An antibody Fv against a DUF6455 domain-containing protein from Pseudooceanicola

The starting design is an antibody Fv set against a largely helical surface of a DUF6455 domain-containing protein from Pseudooceanicola. Every structure here, like every gain, loss or neutral effect, is computed rather than measured.

Target sequence: MGFFSRLVKHEALFQGMSEKLGVDFGRFILRDADMVGDYRGAVLACAACREGEACAKWQANHDTARSAPSYCRNKRLLESLRGD

Starting design: VH: EVQLLESGGGLVQPGGSLRLSCAASGFSKNYVTESWVRQAPGKGLEWVSSIKWFNGSTYYADSVKGRFTISRDNSKNTLYLQMNSLRAEDTAVYYCARRKPPTRKSDSGMSVWGQGTTVTVSS VL: QAVLTQPASLSASPGASASLTCTLRSGISVGGYNIYWYQQKPGSPPQYLLRYKSDSNKQQGSGVPSRFSGSKDASANAGILLISGLQSEDEADYYCMISRDGIYVFGGGTKLTVL

This is the structural model for those sequences.
């Protein structure tokens, strides 16, 4: 899987995880453009993650969640943004 | 709320080294960036360094690049600044500060500051 | 040229208003940035006051009185901190700040004297 294909797949995984945790990253970026760097860093962290299949299964089994799985490299970021 | 306490300041000769610590206490799960900001006697605020909590990315002012290293120990909830090759112009009060995520009700600037620790670099 | 320029001092009378400016260097448009404002009293760390990007995108710091407000003057390429109904305790140093991707720049600060 090439670099760009991996980025697209993992961007979708990151966006899906965000949705399950109730985090609208687009709203945070509109509020503060500094969050663009955090978004890009989050997608890159997800692309380096080896738990993509576990992540997809977890997302398929959850409508919503209060916390991300322990293996998620973006757990601290997403949980800090919950409650908007 | 989070309370920040800096330590490790002192008197040091030019060319010397110091390590500053910033211990956080209280309930603390919502921050984006931790920073060191310094203020020389009678002068304004100068940003020194930042670390993004989530991914560990580090940033430095040009005046300190190659001499200072920011880091954190998540298990101790402590931010560090390793200062090497110190110069007289590094003499300042050093503050640590945290910036919260930009939620609707959060103070999204550097809204939590410590009281500062003084570094004096002189012969 | 400094990225952010603030006048070194400003004086105003109790009960009046003070308008503190923060001018961005040419080549950097004020419209693209949140302007963050801080108050610092002698012997104390800075305190966050507010941020302003636009009337629909602003945030008052917790516990900061509503007489503190932010705005921008696009023709001057400047952020503005307005303090209305000046009180003696408003005598302090005021700093503006901008940020992008973990990098921060402070203005040189304005000493506000309330006479």
């Amino acid at each position: 899987m090439g670099f760009f294909s991996r980025l697209v797949k993992h961007e979708a995984l990151f966006q899906g995880m965000s949705e399950k945790l109730g985090v609208d990253f687009g709203r945070f970026i509109l509020r503060d453009a500094d969050m663009v760097g955090d978004y890009r860093g989050a997608v890159l962290a997800c692309a380096a993650c080896r738990e993509g299949e576990a992540c997809a299964k977890w997302q398929a089994n959850h409508d919503t969640a209060r916390s991300a799985p322990s293996y998620c490299r973006n757990k601290r970021l997403l949980e800090s943004l919950r409650g908007d | 709320e989070v309370q920040l306490l800096e330590s490790g300041g002192g008197l040091v000769q030019p060319g010397g080294s110091l390590r500053l610590s910033c211990a956080a206490s209280g309930f603390s799960k919502n921050y984006v960036t931790e920073s060191w900001v310094r203020q020389a006697p009678g002068k304004g605020l100068e940003w020194v360094s930042s670390i993004k909590w989530f991914n560990g990315s580090t940033y430095y002012a040009d005046s300190v690049k190659g001499r200072f290293t920011i880091s954190r120990d998540n298990s101790k909830n402590t931010l560090y600044l390793q200062m090497n090759s110190l110069r007289a112009e590094d003499t300042a009060v050093y503050y640590c500060a945290r910036r919260k995520p930009p939620t609707r009700k959060s103070d999204s600037g550097m809204s939590v500051w410590g009281q500062g620790t003084t570094v004096t670099v002189s012969s | 040229q400094a990225v952010l320029t603030q006048p070194a001092s400003l004086s105003a009378s109790p009960g009046a208003s003070a308008s503190l400016t923060c001018t961005l260097r040419s080549g950097i448009s004020v419209g693209g940035y949140n302007i963050y404002w801080y108050q610092q009293k002698p012997g104390s760390p800075p305190q966050y006051l507010l941020r302003y990007k636009s009337d629909s995108n602003k945030q008052q710091g917790s516990g900061v009185p509503s007489r503190f407000s932010g705005s921008k003057d696009a023709s001057a390429n400047a952020g503005i901190l307005l303090i209305s109904g000046l009180q003696s305790e408003d005598e302090a140093d005021y700093y503006c700040m901008i940020s992008r991707d973990g990098i921060y720049v402070f203005g040189g600060g304005t000493k506000l004297t309330v006479l």

Binder residues carry H: or L: for the heavy or light chain and are numbered sequentially along each; unprefixed residues belong to the target.

The third heavy-chain loop lays H:P101 against L81, H:P102 against F28, R31, D32 and M35, and H:T103 against F28. From the second loop, H:W53 and H:F54 rest on R76 and L77. Salt bridges join H:K52 to D38, H:R99 to D32 and D34, and H:R104 to D84. In the light chain, L:S99, L:R100 and L:D101 gather around D34, while L:N34 and L:N57 hydrogen-bond to the backbone around R31, whose positive charge lies near that of L:R51. This design is the first incumbent, the best so far, against which mutations are judged.

Round 1 combines H:F54Y, H:P102L and L:S99R, which shift predicted binding very unfavorably. The variant has no reliable placement on the target, so new contacts cannot be read. Leucine may fit poorly where the compact proline lay, or arginine may crowd the serine's place beside D34, but the causes cannot be separated.

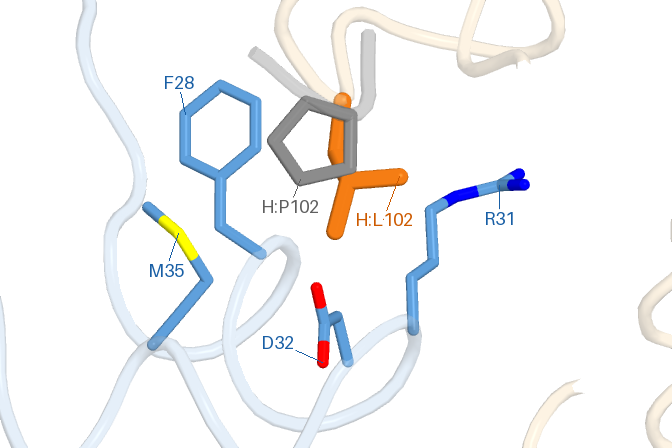
H:P102L beside target F28, R31, D32 and M35, with the old side chain gray, the new one orange and target residues blue. Dashes in these pictures mark polar contacts in a single prediction; a bond that most other predictions lack is treated as absent in the text.

Round 2 brings H:P102W, L:R51W and L:S99N, and the computed binding outlook is strongly negative. Again no dependable pose emerges. Any relief of repulsion between L:R51 and R31 is apparently outweighed, perhaps by the bulk of either tryptophan or by disturbing the serine's hydrogen bond to D34.

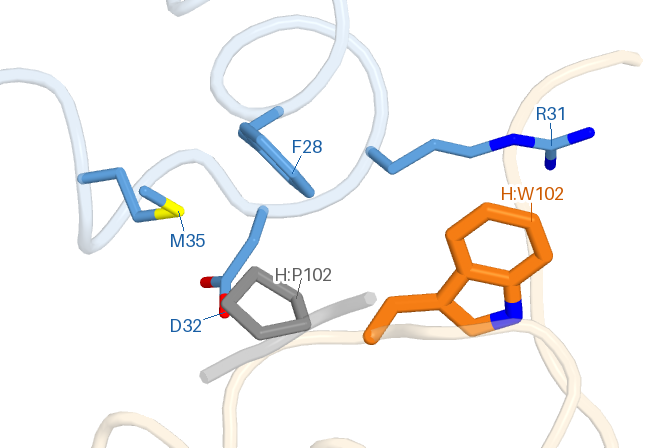
H:P102W beside target F28, R31, D32 and M35.

With L:D101L in round 3, affinity is expected to stay about level. Both residues hydrogen-bond to D34 through their backbone, which may explain why such different side chains serve alike. The starting design remains the incumbent.

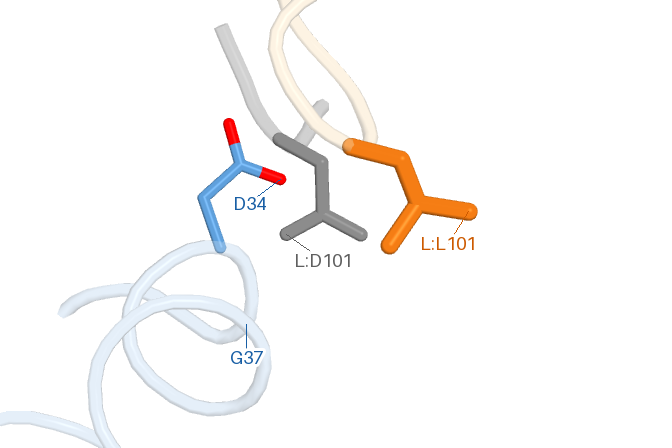
L:D101L with target D34 and G37.

Round 4 places H:N30G, H:R99K and L:R100Q in the incumbent, leaving predicted binding about where it was. Lysine keeps the salt bridge to D32 but not to D34, and glutamine gives up the salt bridge and backbone hydrogen bond that L:R100 made to D34. Position H:30 only grazes S80 either way. The bridges to D34 seem dispensable in this combination, but the mutations are not kept.

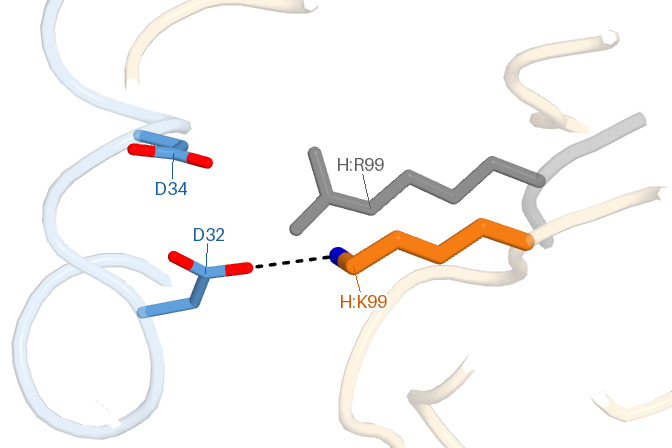
H:R99K with target D32 and D34.

For H:K52Q, L:R100K and L:D101S in round 5, the modelled outlook is very poor. The complex is too uncertain to show new contacts. Neutral glutamine cannot reproduce the salt bridge from H:K52 to D38, a plausible cost, although the changes beside D34 may also contribute.

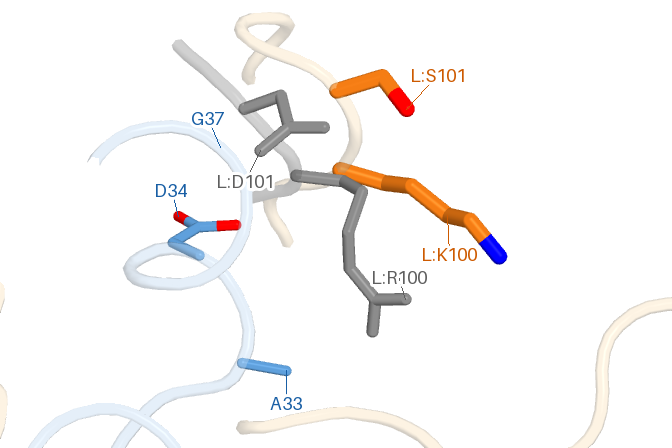
L:D101S and L:R100K, overlaid on the earlier design's pose, with target A33, D34 and G37.

Given H:V32Y, H:F54I and H:R104K in round 6, affinity is predicted to fall steeply. Beforehand, H:V32 has no stable target contact, H:F54 rests on L77 and H:R104 holds D84. Afterward there is no trustworthy pose to show which mutation matters.

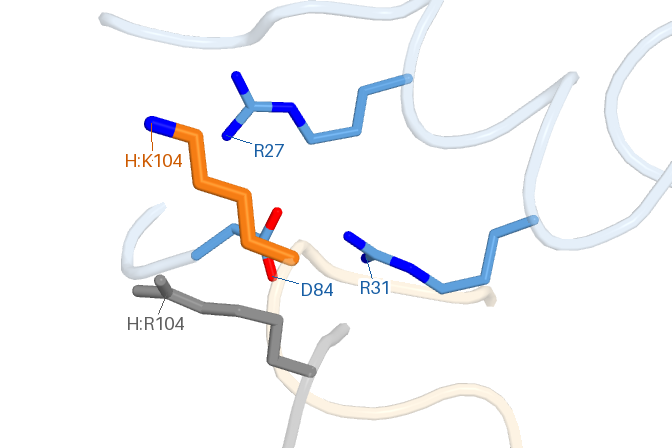
H:R104K, overlaid on the earlier design's pose, with target R27, R31 and D84.

Round 7 introduces H:N30G, H:R99K and L:D101N, which shift predicted binding favorably. H:G30 still skims S80, H:K99 bridges only to D32, and H:Y31 newly lies against M35 and D38, hydrogen-bonding to the latter. L:N101 keeps the backbone bond to D34. Meanwhile H:P101 leaves L81, and H:P102 leaves F28 and M35. The contrast with round 4 suggests a benefit from gaining L:N101, retaining L:R100, or both. All three mutations enter the incumbent.

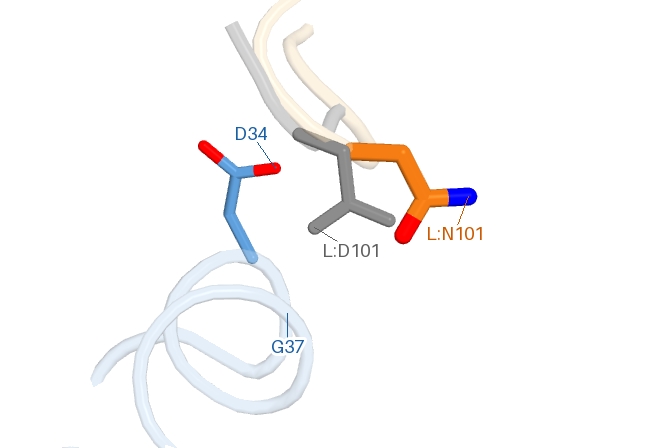
L:D101N with target D34 and G37.

Round 8 tests H:R104N alone, and the computed outlook is negative. Arginine makes a salt bridge and hydrogen bonds with D84, despite lying near the positive R27 and R31. The shorter asparagine bonds to those arginines instead, and L:R51 comes close to the like-charged R31. The exchange apparently does not repay the loss of D84.

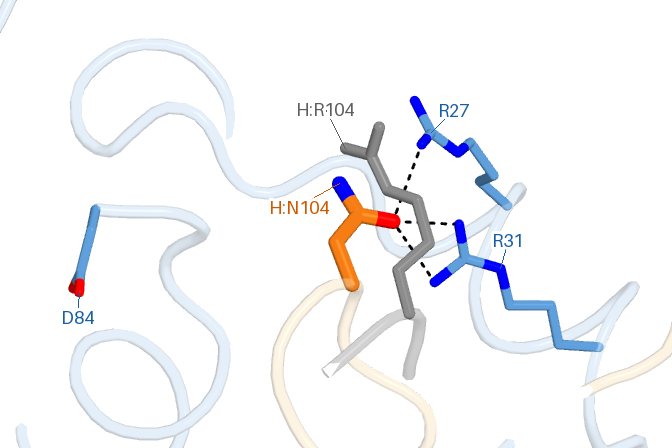
H:R104N with target R27, R31 and D84.

With L:S99G in round 9, affinity is expected to decrease. Both residues only brush D34, and elsewhere H:K99 regains D34 and H:P101 regains L81 while L:N57 loses its bond to R31. These contacts do not explain the decline; glycine may make the loop too flexible.

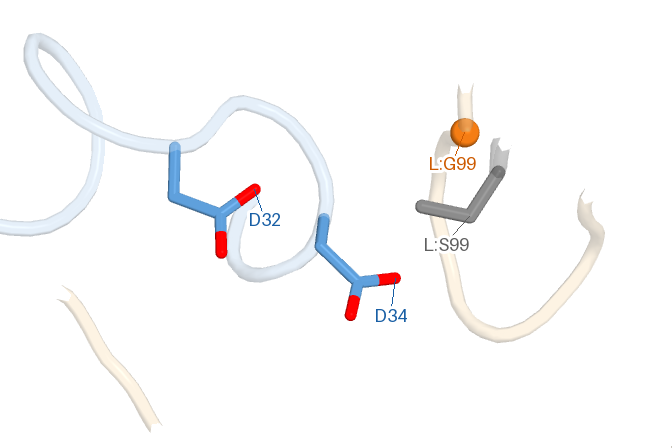
L:S99G with target D32 and D34.

In round 10, H:W53N, H:F54I and H:R104D move predicted binding sharply downward. Asparagine scarcely reaches R76, where tryptophan offered a broad ring. Isoleucine keeps R76 and L77 but loses D38. Aspartate abandons D84 for salt bridges with R27 and R31, so newly paired charges do not guarantee an overall gain.

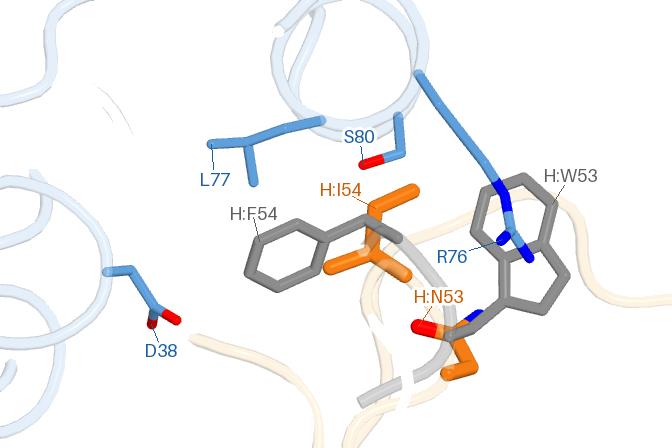
H:F54I and H:W53N with target D38, R76, L77 and S80.

Round 11 joins H:K52R, H:P102W and H:K105S, with a strongly negative modelled outlook. In the incumbent, H:K52 pairs with D38, H:P102 sits against R31 and D32, and H:K105 hardly meets G83. The variant cannot be placed with confidence. H:P102W, shared with round 2, is a suspect, though neither round isolates it.

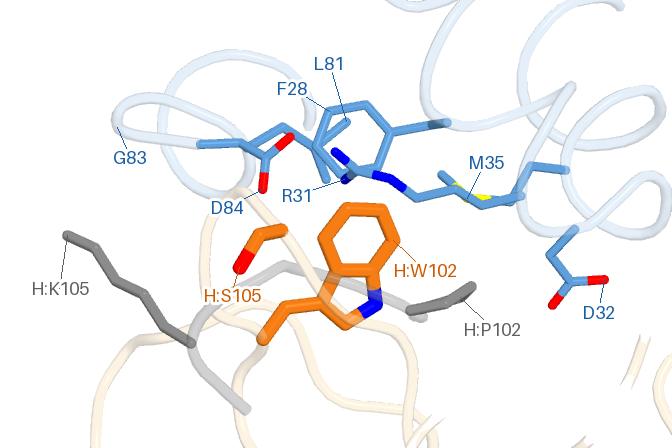
H:P102W and H:K105S, overlaid on the earlier design's pose, with target residues including F28, R31, D32 and G83.

With L:G102N in round 12, affinity is predicted to rise. Asparagine preserves glycine's backbone hydrogen bond to D34 and adds a side chain that rests against it. L:S99 regains its bond to D34, and H:P101 and H:P102 return to L81 and M35, although L:N57 loses its bond to R31. A closer fit around D34 probably helps, and the mutation is carried forward.

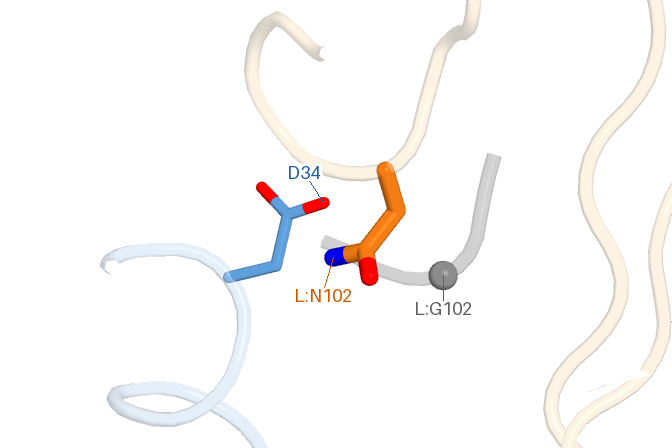
L:G102N with target D34.

Round 13 adds H:G30L, H:R104N and L:N102D to this incumbent and shifts computed binding unfavorably. Leucine remains at the fringe of S80, and H:N104 exchanges D84 for R31, much as in round 8. L:D102 keeps the asparagine's contacts but brings negative charge near D34 and D38, a likely further cost.

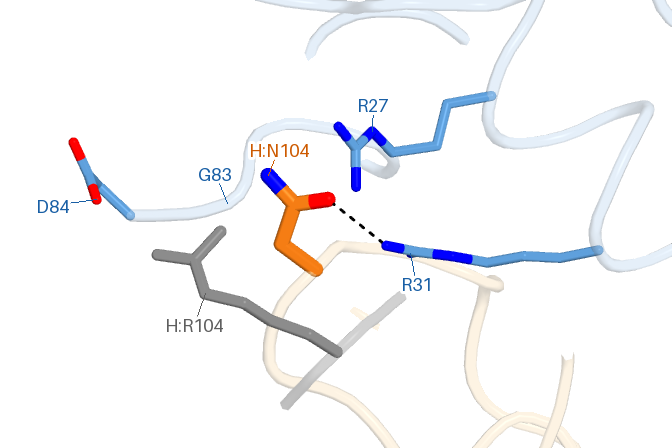
H:R104N with target R27, R31, G83 and D84.

For H:F54A in round 14, the predicted outlook is neutral. Alanine loses D38 but still touches L77, while H:W53 gains S80 and H:R104 stops resting against D84. The aromatic ring thus appears unnecessary here. The incumbent is unchanged.

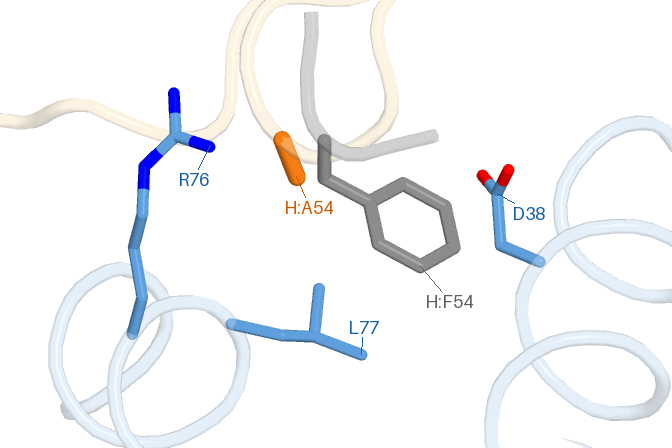
H:F54A with target D38, R76 and L77.

Given H:F54I, H:P102D and H:S108G in round 15, affinity is expected to increase. Isoleucine stays on L77, leaves D38 and adds a backbone hydrogen bond to R76. Aspartate sheds proline's broad packing but retains the backbone bond to R31, whose positive charge may suit it, though no salt bridge appears. Position H:108 has no stable target contact before or after. H:P101 moves from L81 to F28, L:R51 settles against R31 despite their like charges, and H:R104 loses its hydrogen bonds to D84. No single mutation can claim the gain, and all three are kept.

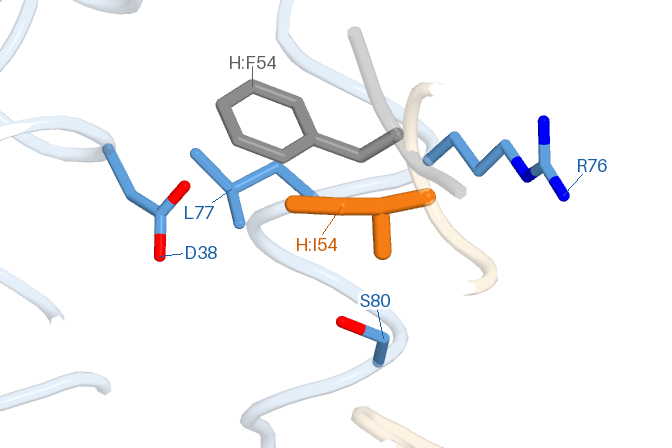
H:F54I with target D38, R76, L77 and S80.

In round 16, H:N55D, H:T103H and L:N57R shift predicted binding very unfavorably. The original residues lie at the edge of D38, against F28 and bonded to the L30 backbone, respectively. The variant yields no credible pose, but an acid near D38 and an arginine near R31 could both be repelled, and histidine may fit poorly against F28.

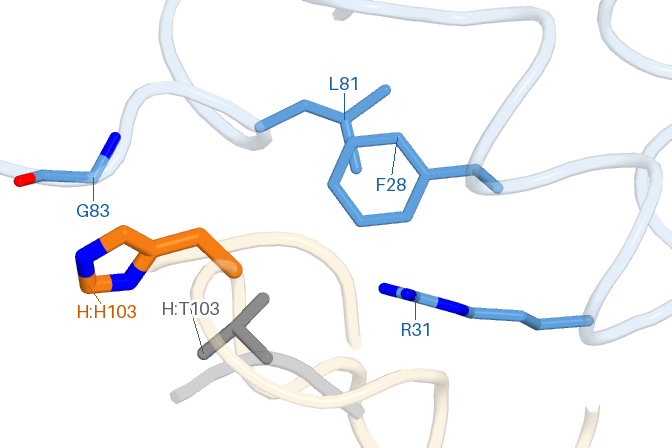
H:T103H with target F28, R31, L81 and G83.

The best design overall is that of round 15, predicted to bind far better than the start. It carries H:N30G, H:F54I, H:R99K, H:P102D, H:S108G, L:D101N and L:G102N.

Final design: VH: EVQLLESGGGLVQPGGSLRLSCAASGFSKGYVTESWVRQAPGKGLEWVSSIKWINGSTYYADSVKGRFTISRDNSKNTLYLQMNSLRAEDTAVYYCARKKPDTRKSDGGMSVWGQGTTVTVSS VL: QAVLTQPASLSASPGASASLTCTLRSGISVGGYNIYWYQQKPGSPPQYLLRYKSDSNKQQGSGVPSRFSGSKDASANAGILLISGLQSEDEADYYCMISRNNIYVFGGGTKLTVL

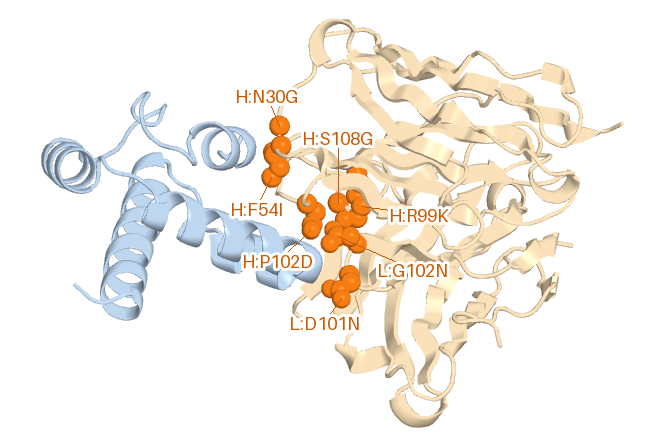
The whole final complex, with the target pale blue, the binder pale orange and side chains that differ from the start as orange spheres.

The predictions favor a binder that covers the target's nonpolar side chains and pairs with the acids beside them. H:Y31 spans M35, L77 and L81 while hydrogen-bonding to D38, the compact H:P101 and H:T103 cover F28, and H:54 meets L77 with a nonpolar side chain that need not be aromatic. Lysines at H:52 and H:99 answer D38 and D32. D34 is well served by the neutral, polar L:S99 and L:N102. Hydrogen bonds involving backbone tie H:W53 and H:I54 to R76, and H:D102, L:N34 and L:N57 to the stretch at L30 and R31.

The predictions disfavor glycine at L:99 and asparagine at H:104, each tested alone, although the final design no longer holds D84. On weaker evidence from combined mutations, they also discourage large hydrophobic residues at H:102, replacing H:K52 or H:W53, and adding negative charge beside D34 or D38.